# Fitting a minibinder to a helical patch on a DUF4286 protein

An arginine on a helical stretch rich in alanine was the most distinctive residue of this site, a long, charged side chain among mostly small ones. The target was a DUF4286 family protein from Phycisphaerales (possibly one domain of it), and the binder had 80 residues. Every structure and every statement about binding here came from computation rather than measurement.

Target: MSAQGPISLTVSPVAYTVIAETANSDSARAFSDWLLNGHIADVIRAGALSGSLVRIDTGDSQIYRFEVRYMFASDAAFRAYEAGPAASLRAEGIALFGPDSEHHVHFERTLGTVLNDSVRG

Starting binder: MKLTKEQKELKKSVEEWAKENGYKVDVLFGDFDFSVEELMEKFDATAEDVDGDMIYVFSKKSPVSYNKKLGYLIVFHLPQ

The predicted pose of the binder on its target:
Amino acid sequence: MSAQGPISLTVSPVAYTVIAETANSDSARAFSDWLLNGHIADVIRAGALSGSLVRIDTGDSQIYRFEVRYMFASDAAFRAYEAGPAASLRAEGIALFGPDSEHHVHFERTLGTVLNDSVRG
Amino acid sequence: MKLTKEQKELKKSVEEWAKENGYKVDVLFGDFDFSVEELMEKFDATAEDVDGDMIYVFSKKSPVSYNKKLGYLIVFHLPQ
Repeated sequence: MSAQGPISLTVSPVAYTVIAETANSDSARAFSDWLLNGHIADVIRAGALSGSLVRIDTGDSQIYRFEVRYMFASDAAFRAYEAGPAASLRAEGIALFGPDSEHHVHFERTLGTVLNDSVRG
Repeated sequence: MKLTKEQKELKKSVEEWAKENGYKVDVLFGDFDFSVEELMEKFDATAEDVDGDMIYVFSKKSPVSYNKKLGYLIVFHLPQ
């Protein structure tokens, strides 16, 4: 058993996560529809390997919280997305869901390196 | 200023994406020091988004990507 150390040391997948929250049901529907009806696909086309939308259980039916997680092949792949395509996609998001919009949604964002990705085979 | 390997790769990737999507793009590297307010004024922007070390500003014509830590300013221009 031998691993290709140089290859595995330089290419780790990256998870870019957006936590989105609103207390307004119409805004939550508009936001999730926008993600499902094109935006996630646009991010994948722009360099992500995948995108998922999860409704987070908060215990409070008045709070709508979502996790959107995008997987990228490497830090370099994410940095290229962040520098170029993300600018265009964020402009759209701010117009639709930013502070001055009809459907203001609050966002938190994190970036992490995938340390393990075990799946049921 | 001489570009690192990482900067050259980033520039190439952004330029390729811009070409595929019909944008002209200026990719500038340097020791920039812009505030959000300065970028908004410089580019006549009406909206912005801050995400960690990234500052984006948006005008009618194009988005702008700025990262002080990585030392770049990237300006997209709508198709001719």

In the starting model, that arginine, target R90, formed salt bridges with binder D49 and D51, and D49 also paired with target R109. Binder Y56 and F58 lay over the target's A86 to I94 stretch, while L10, V14 and W17, on the binder's first helix, covered the region from A80 to S88. Each step mutated the incumbent, meaning the best design so far, and was compared with it.

## The sheet facing the arginines

The opening step tried F34Y/A47S, and predicted binding rose. Binder position 34, in a loop, made no lasting contact with either side chain, and S47, on the second strand, only grazed target I94, which the alanine had not reached. Elsewhere, binder F76 picked up target A87, and W17 traded target G84 for A46. These small changes did not clearly explain the gain. Both mutations were carried forward.

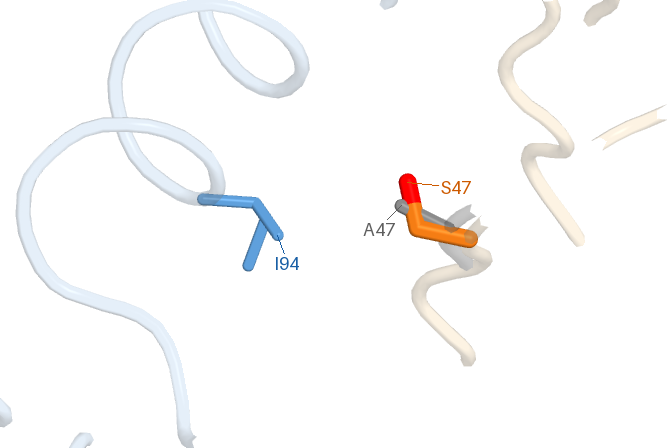
A47S is shown near target I94, with the old side chain gray, the new one orange and target residues blue. In every panel, a dashed line is a polar contact in that particular model; the description keeps to bonds found in a majority of the models.

For D51S/Y56F, the computed result was a loss relative to the incumbent. Binder D51 had formed a salt bridge with target R90 and rested against R109, whereas the short, neutral serine only skimmed them. F56 still covered target A86, A87 and R90, but lacked the hydroxyl that had bonded to the E82 backbone. Either missing polar interaction could have been responsible.

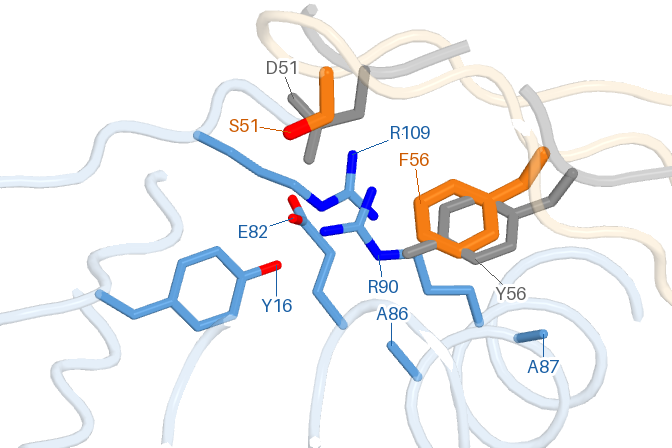
D51S and Y56F are shown with target Y16, E82, A86, A87, R90 and R109.

The complex bearing E48Y was likely tighter than the incumbent's. The glutamate, on the binder's second strand, had made no regular contact, and the tyrosine merely brushed target I94. Binder D51 regained a hydrogen bond to target Y16, and W17 returned from target A46 to G84. Any benefit may therefore have been indirect, perhaps because tyrosine suits a strand better than glutamate does. E48Y joined the incumbent.

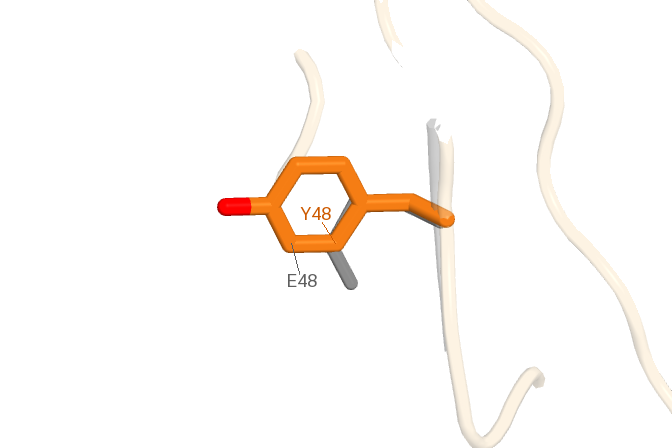
E48Y is shown with no target residue close enough to be drawn.

With Y23P/Y56W, modelled binding dropped sharply. Proline removed a hydrogen bond from the binder's loop residue Y23 to target S88. W56 kept the tyrosine's contacts, including the bond to the target's E82 backbone, yet binder W17 lost target S88 and P63 lost A87. The larger ring may have propped the surfaces apart, or proline may have distorted the loop. The pair was discarded.

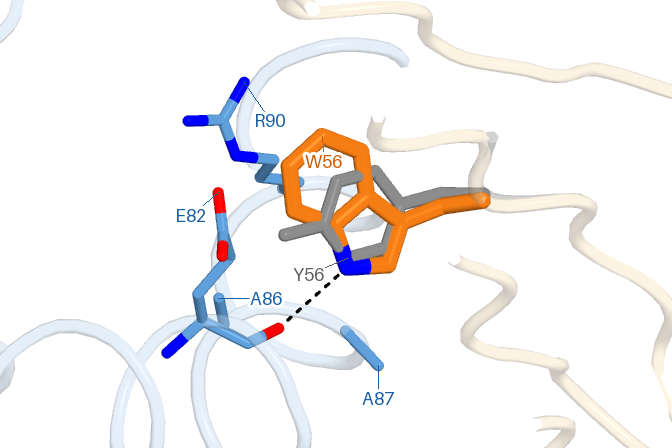
Y56W is shown against target E82, A86, A87 and R90.

## The binder's helix and the aromatic contacts

L10Q/S13F came out as a predicted loss. Both positions were on the binder's first helix. L10 had rested on target A80 and A83, and glutamine retained only A83. F13 reached target A80 and P85, where serine had hardly met A80, while binder W17 lost target G84. A polar amide probably suited the alanine methyl groups less well than leucine, although the new ring could also have interfered.

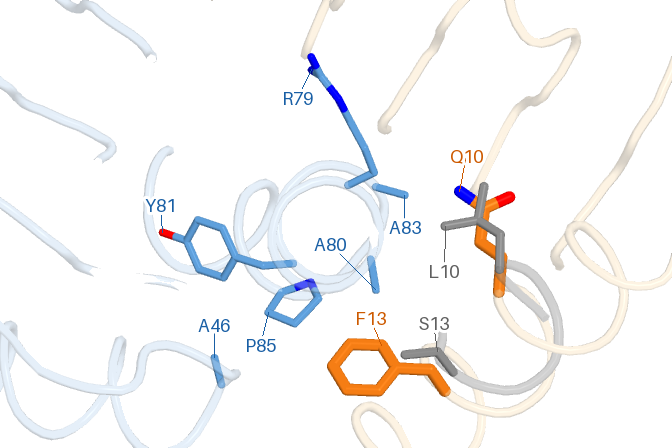
L10Q and S13F are shown near target A80, A83, P85 and their neighbours.

The Y56V/F58I complex was likely far looser. These rings on the binder's third strand had together spanned the target from E82 to I94. V56 touched only target A87 and I58 only A91, so neither reached R90, and the backbone hydrogen bond to E82 vanished. Valine and isoleucine are good strand formers, but they apparently lacked the breadth to cover this surface.

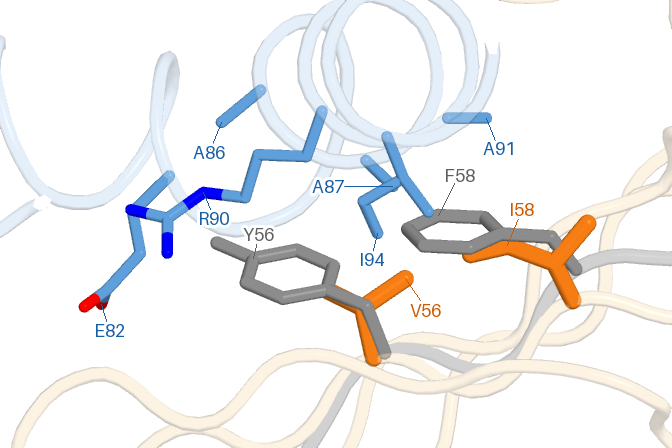
Y56V and F58I are shown with target E82, A86, A87, R90, A91 and I94.

The next step tried W17Y/P63L, and binding improved in the model. Binder Y17 kept the tryptophan's contacts with target G84 and P85 but gave up S88. L63, on the fourth strand, covered both target A87 and S88, where proline had reached only A87. New hydrogen bonds ran from the binder's V50 backbone to target R109 and from Y56 to R90, while binder Y23 lost its bond to S88. The sheet may have settled more snugly, though neither mutation could claim the credit alone. This became the incumbent.

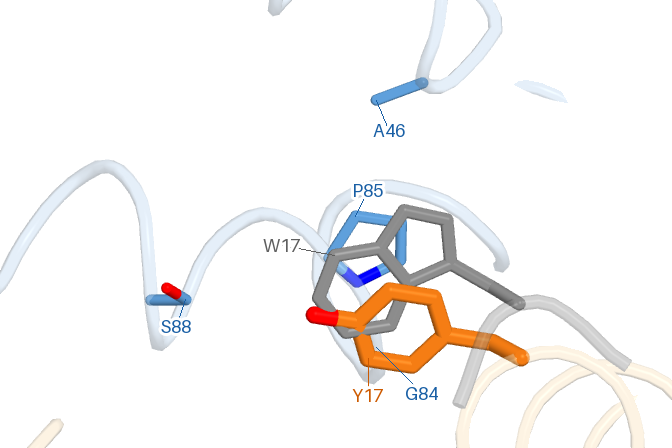
W17Y is shown beside target A46, G84, P85 and S88.

For S13N, the prediction was parity with the incumbent. Asparagine made fuller contact with target A80 than the binder's serine had, but formed no hydrogen bond to the target. A polar group beside an alanine presumably offered little, and S13 stayed.

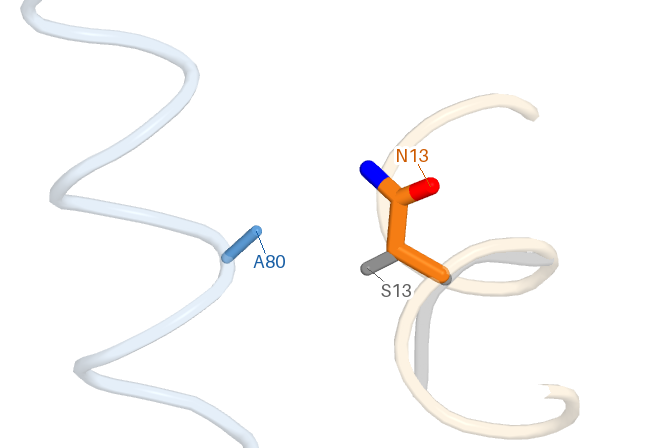
S13N is shown next to target A80.

The complex carrying Y17V/D51E was likely much weaker, and the binder sat differently on the target. V17 met target A46 and P85 instead of G84 and P85, while binder L10 and V14 slid off target A83. E51 still touched target R90 but lost the salt bridge, the hydrogen bond to Y16 and the contact with R109. Keeping the negative charge was not enough in this pair, possibly because glutamate was too long or because losing the ring unseated the helix.

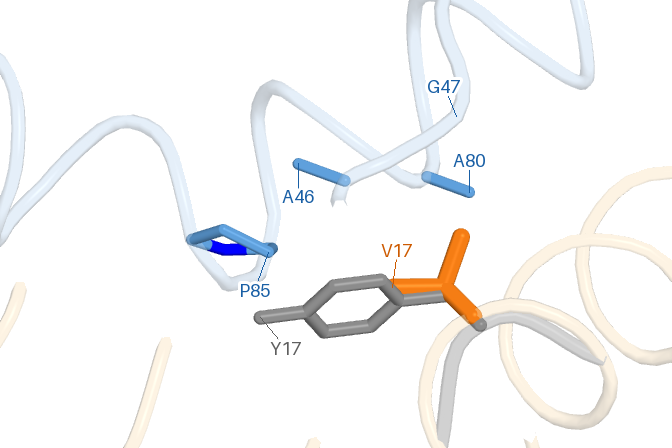
Y17V is shown with target A46, G47, A80 and P85, the old binder laid onto the new pose.

With S47G/Y56F, computed binding held steady, and the incumbent stayed. Glycine gave up a faint touch on target I94. F56 kept the ring contacts with target A86, A87 and R90 while losing the hydrogen bonds to E82 and R90, and binder S65 let go of target A83. This suggested that the ring at 56 mattered more than its hydroxyl, and made D51S the likelier cause of the earlier D51S/Y56F loss.

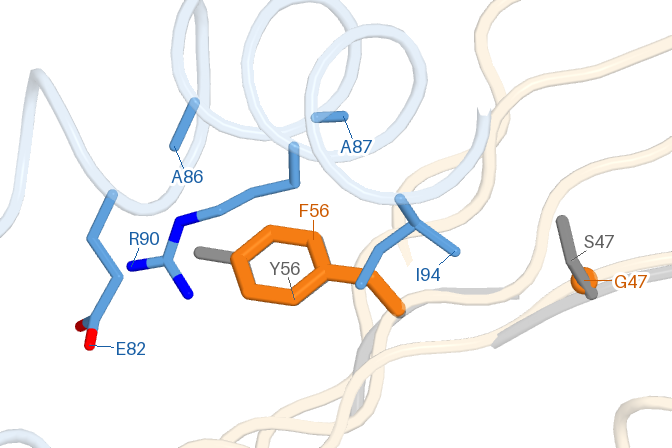
S47G and Y56F are shown with target E82, A86, A87, R90 and I94.

## Position 51 and the neighbouring strands

D51L/M54L gave a predicted loss against the incumbent. L54 lay against target E82 just as the binder's methionine had. L51 kept only its contact with target R109, since a hydrocarbon side chain could neither pair with R90 nor hydrogen-bond to Y16. The bonds from binder V50, Y56 and S65 to the target also disappeared. The contacts pointed mainly to position 51.

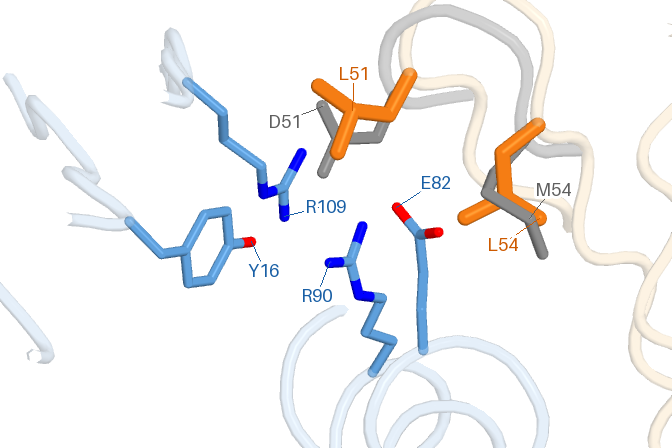
D51L and M54L are shown among target Y16, E82, R90 and R109.

The D51Q/L63V complex was also likely looser. Binder Q51 hydrogen-bonded to target Y16 and R90 but, being neutral, made no salt bridge. The shorter V63 retained target A87 and lost S88. Binder Y17 gained a hydrogen bond to S88, while the V50 and Y56 bonds to the target's arginines went. Lost charge, lost reach or both could have accounted for the result.

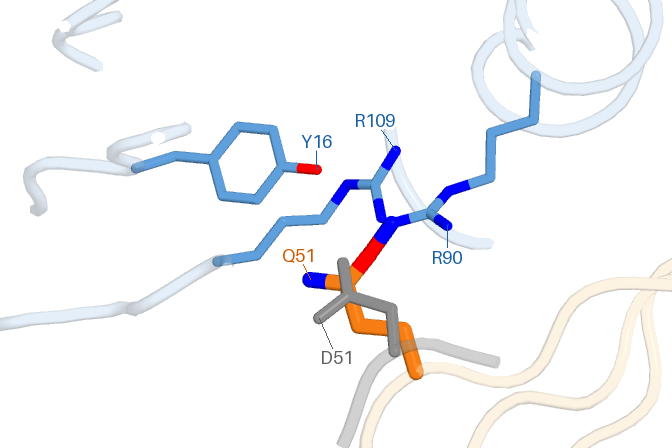
D51Q is shown with target Y16, R90 and R109.

L63A was tried alone, and predicted binding fell steeply. Alanine still touched target A87 but could not reach S88. Binder Y17 also lost target G84, and the V50 and Y56 bonds to the arginines again disappeared. This single mutation showed that the leucine mattered in this design, plausibly because its bulk filled the gap over the target's helix and steadied contacts farther away.

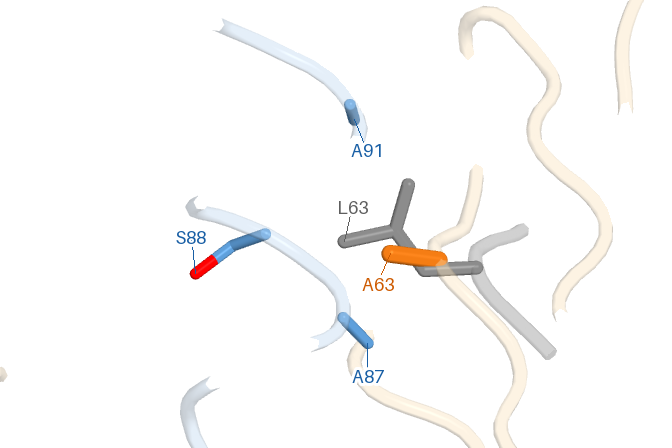
L63A is shown near target A87, S88 and A91.

For L10P/I74E, the computed result was a large loss, and the binder could not be placed reliably, so no new contacts could be read. Binder L10 and I74, the latter on the fifth strand, had both rested on target A83. Proline tends to break a helix, and glutamate would have put a charge against a methyl group, so either could have disrupted the fold or the interface.

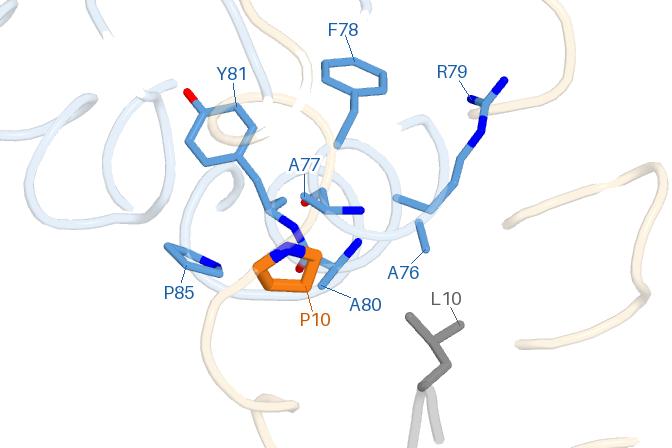
L10P is shown near target R79, A80, Y81 and P85, the variant laid onto the earlier design's pose.

The complex bearing D51S/F58H was likely weaker than the incumbent's. Binder S51 managed a hydrogen bond to target R90 but lost the salt bridge and the contacts with Y16 and R109. F58 had covered target A87, R90, A91 and I94, whereas the smaller, more polar histidine met only A91. Both mutations thinned the contacts around R90, so both may have contributed.

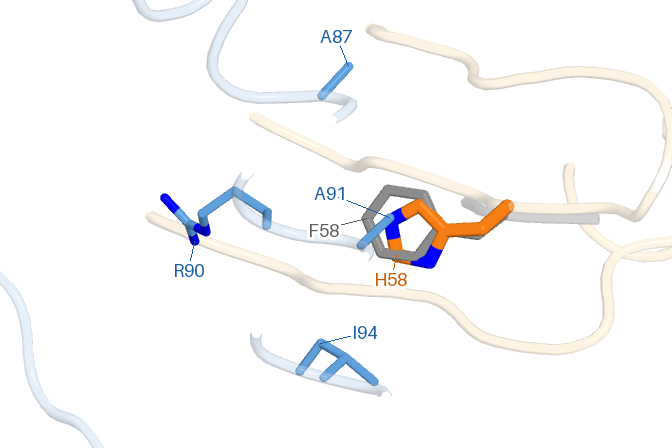
F58H is shown with target A87, R90, A91 and I94.

With S65V, modelled binding was about unchanged. Valine, on the binder's fourth strand, stayed against target A83 but could not make the serine's hydrogen bond to its backbone, while binder Y17 gained a bond to target S88. The serine's bond seemed dispensable or easily offset. S65 was retained.

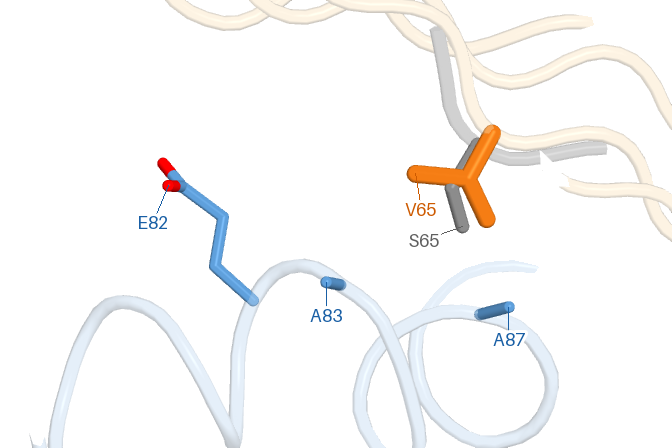
S65V is shown beside target E82, A83 and A87.

## What this target wants

The best design overall carried W17Y/F34Y/A47S/E48Y/P63L. Its predicted binding was far better than the starting binder's, and its interface was modelled with confidence.

Final binder: MKLTKEQKELKKSVEEYAKENGYKVDVLFGDFDYSVEELMEKFDATSYDVDGDMIYVFSKKSLVSYNKKLGYLIVFHLPQ

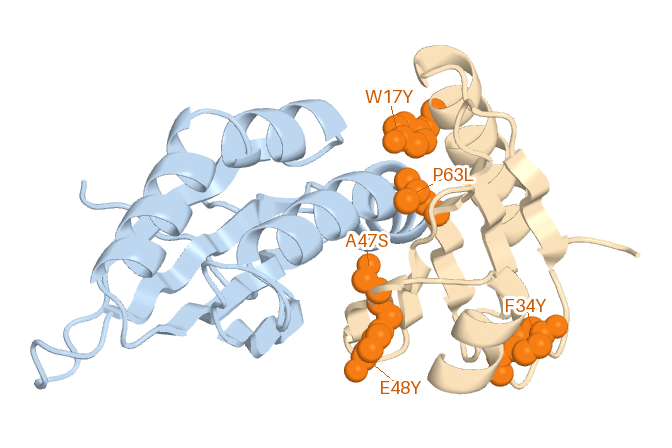
The whole final complex is shown with the target pale blue, the binder pale orange and side chains that differ from the start as orange spheres.

The predictions favored aspartate at binder position 51, meeting target Y16, R90 and R109. Every variant that replaced it fared worse, although each carried another mutation too. D49 bridged both arginines but was never varied.

Over the target's helix, the models favored broad hydrophobic side chains: tyrosine or phenylalanine at binder 56, phenylalanine at 58, and leucine at 63 to cover target A87 and S88. An aromatic ring at binder 17 lay over target G84 and P85, while L10, V14, Y72 and I74 surrounded target A83. The hydroxyls at binder 56 and 65 looked optional, and the roles of Y34, S47 and Y48 remained unclear.

The clearest thing to avoid was shrinking L63. On the weaker evidence of paired mutations, the predictions also argued against losing the charge at binder 51, changing the ring size at 56 or 58, putting proline at 10 or 23, and placing polar or charged side chains at 10 and 74, against the target's alanines.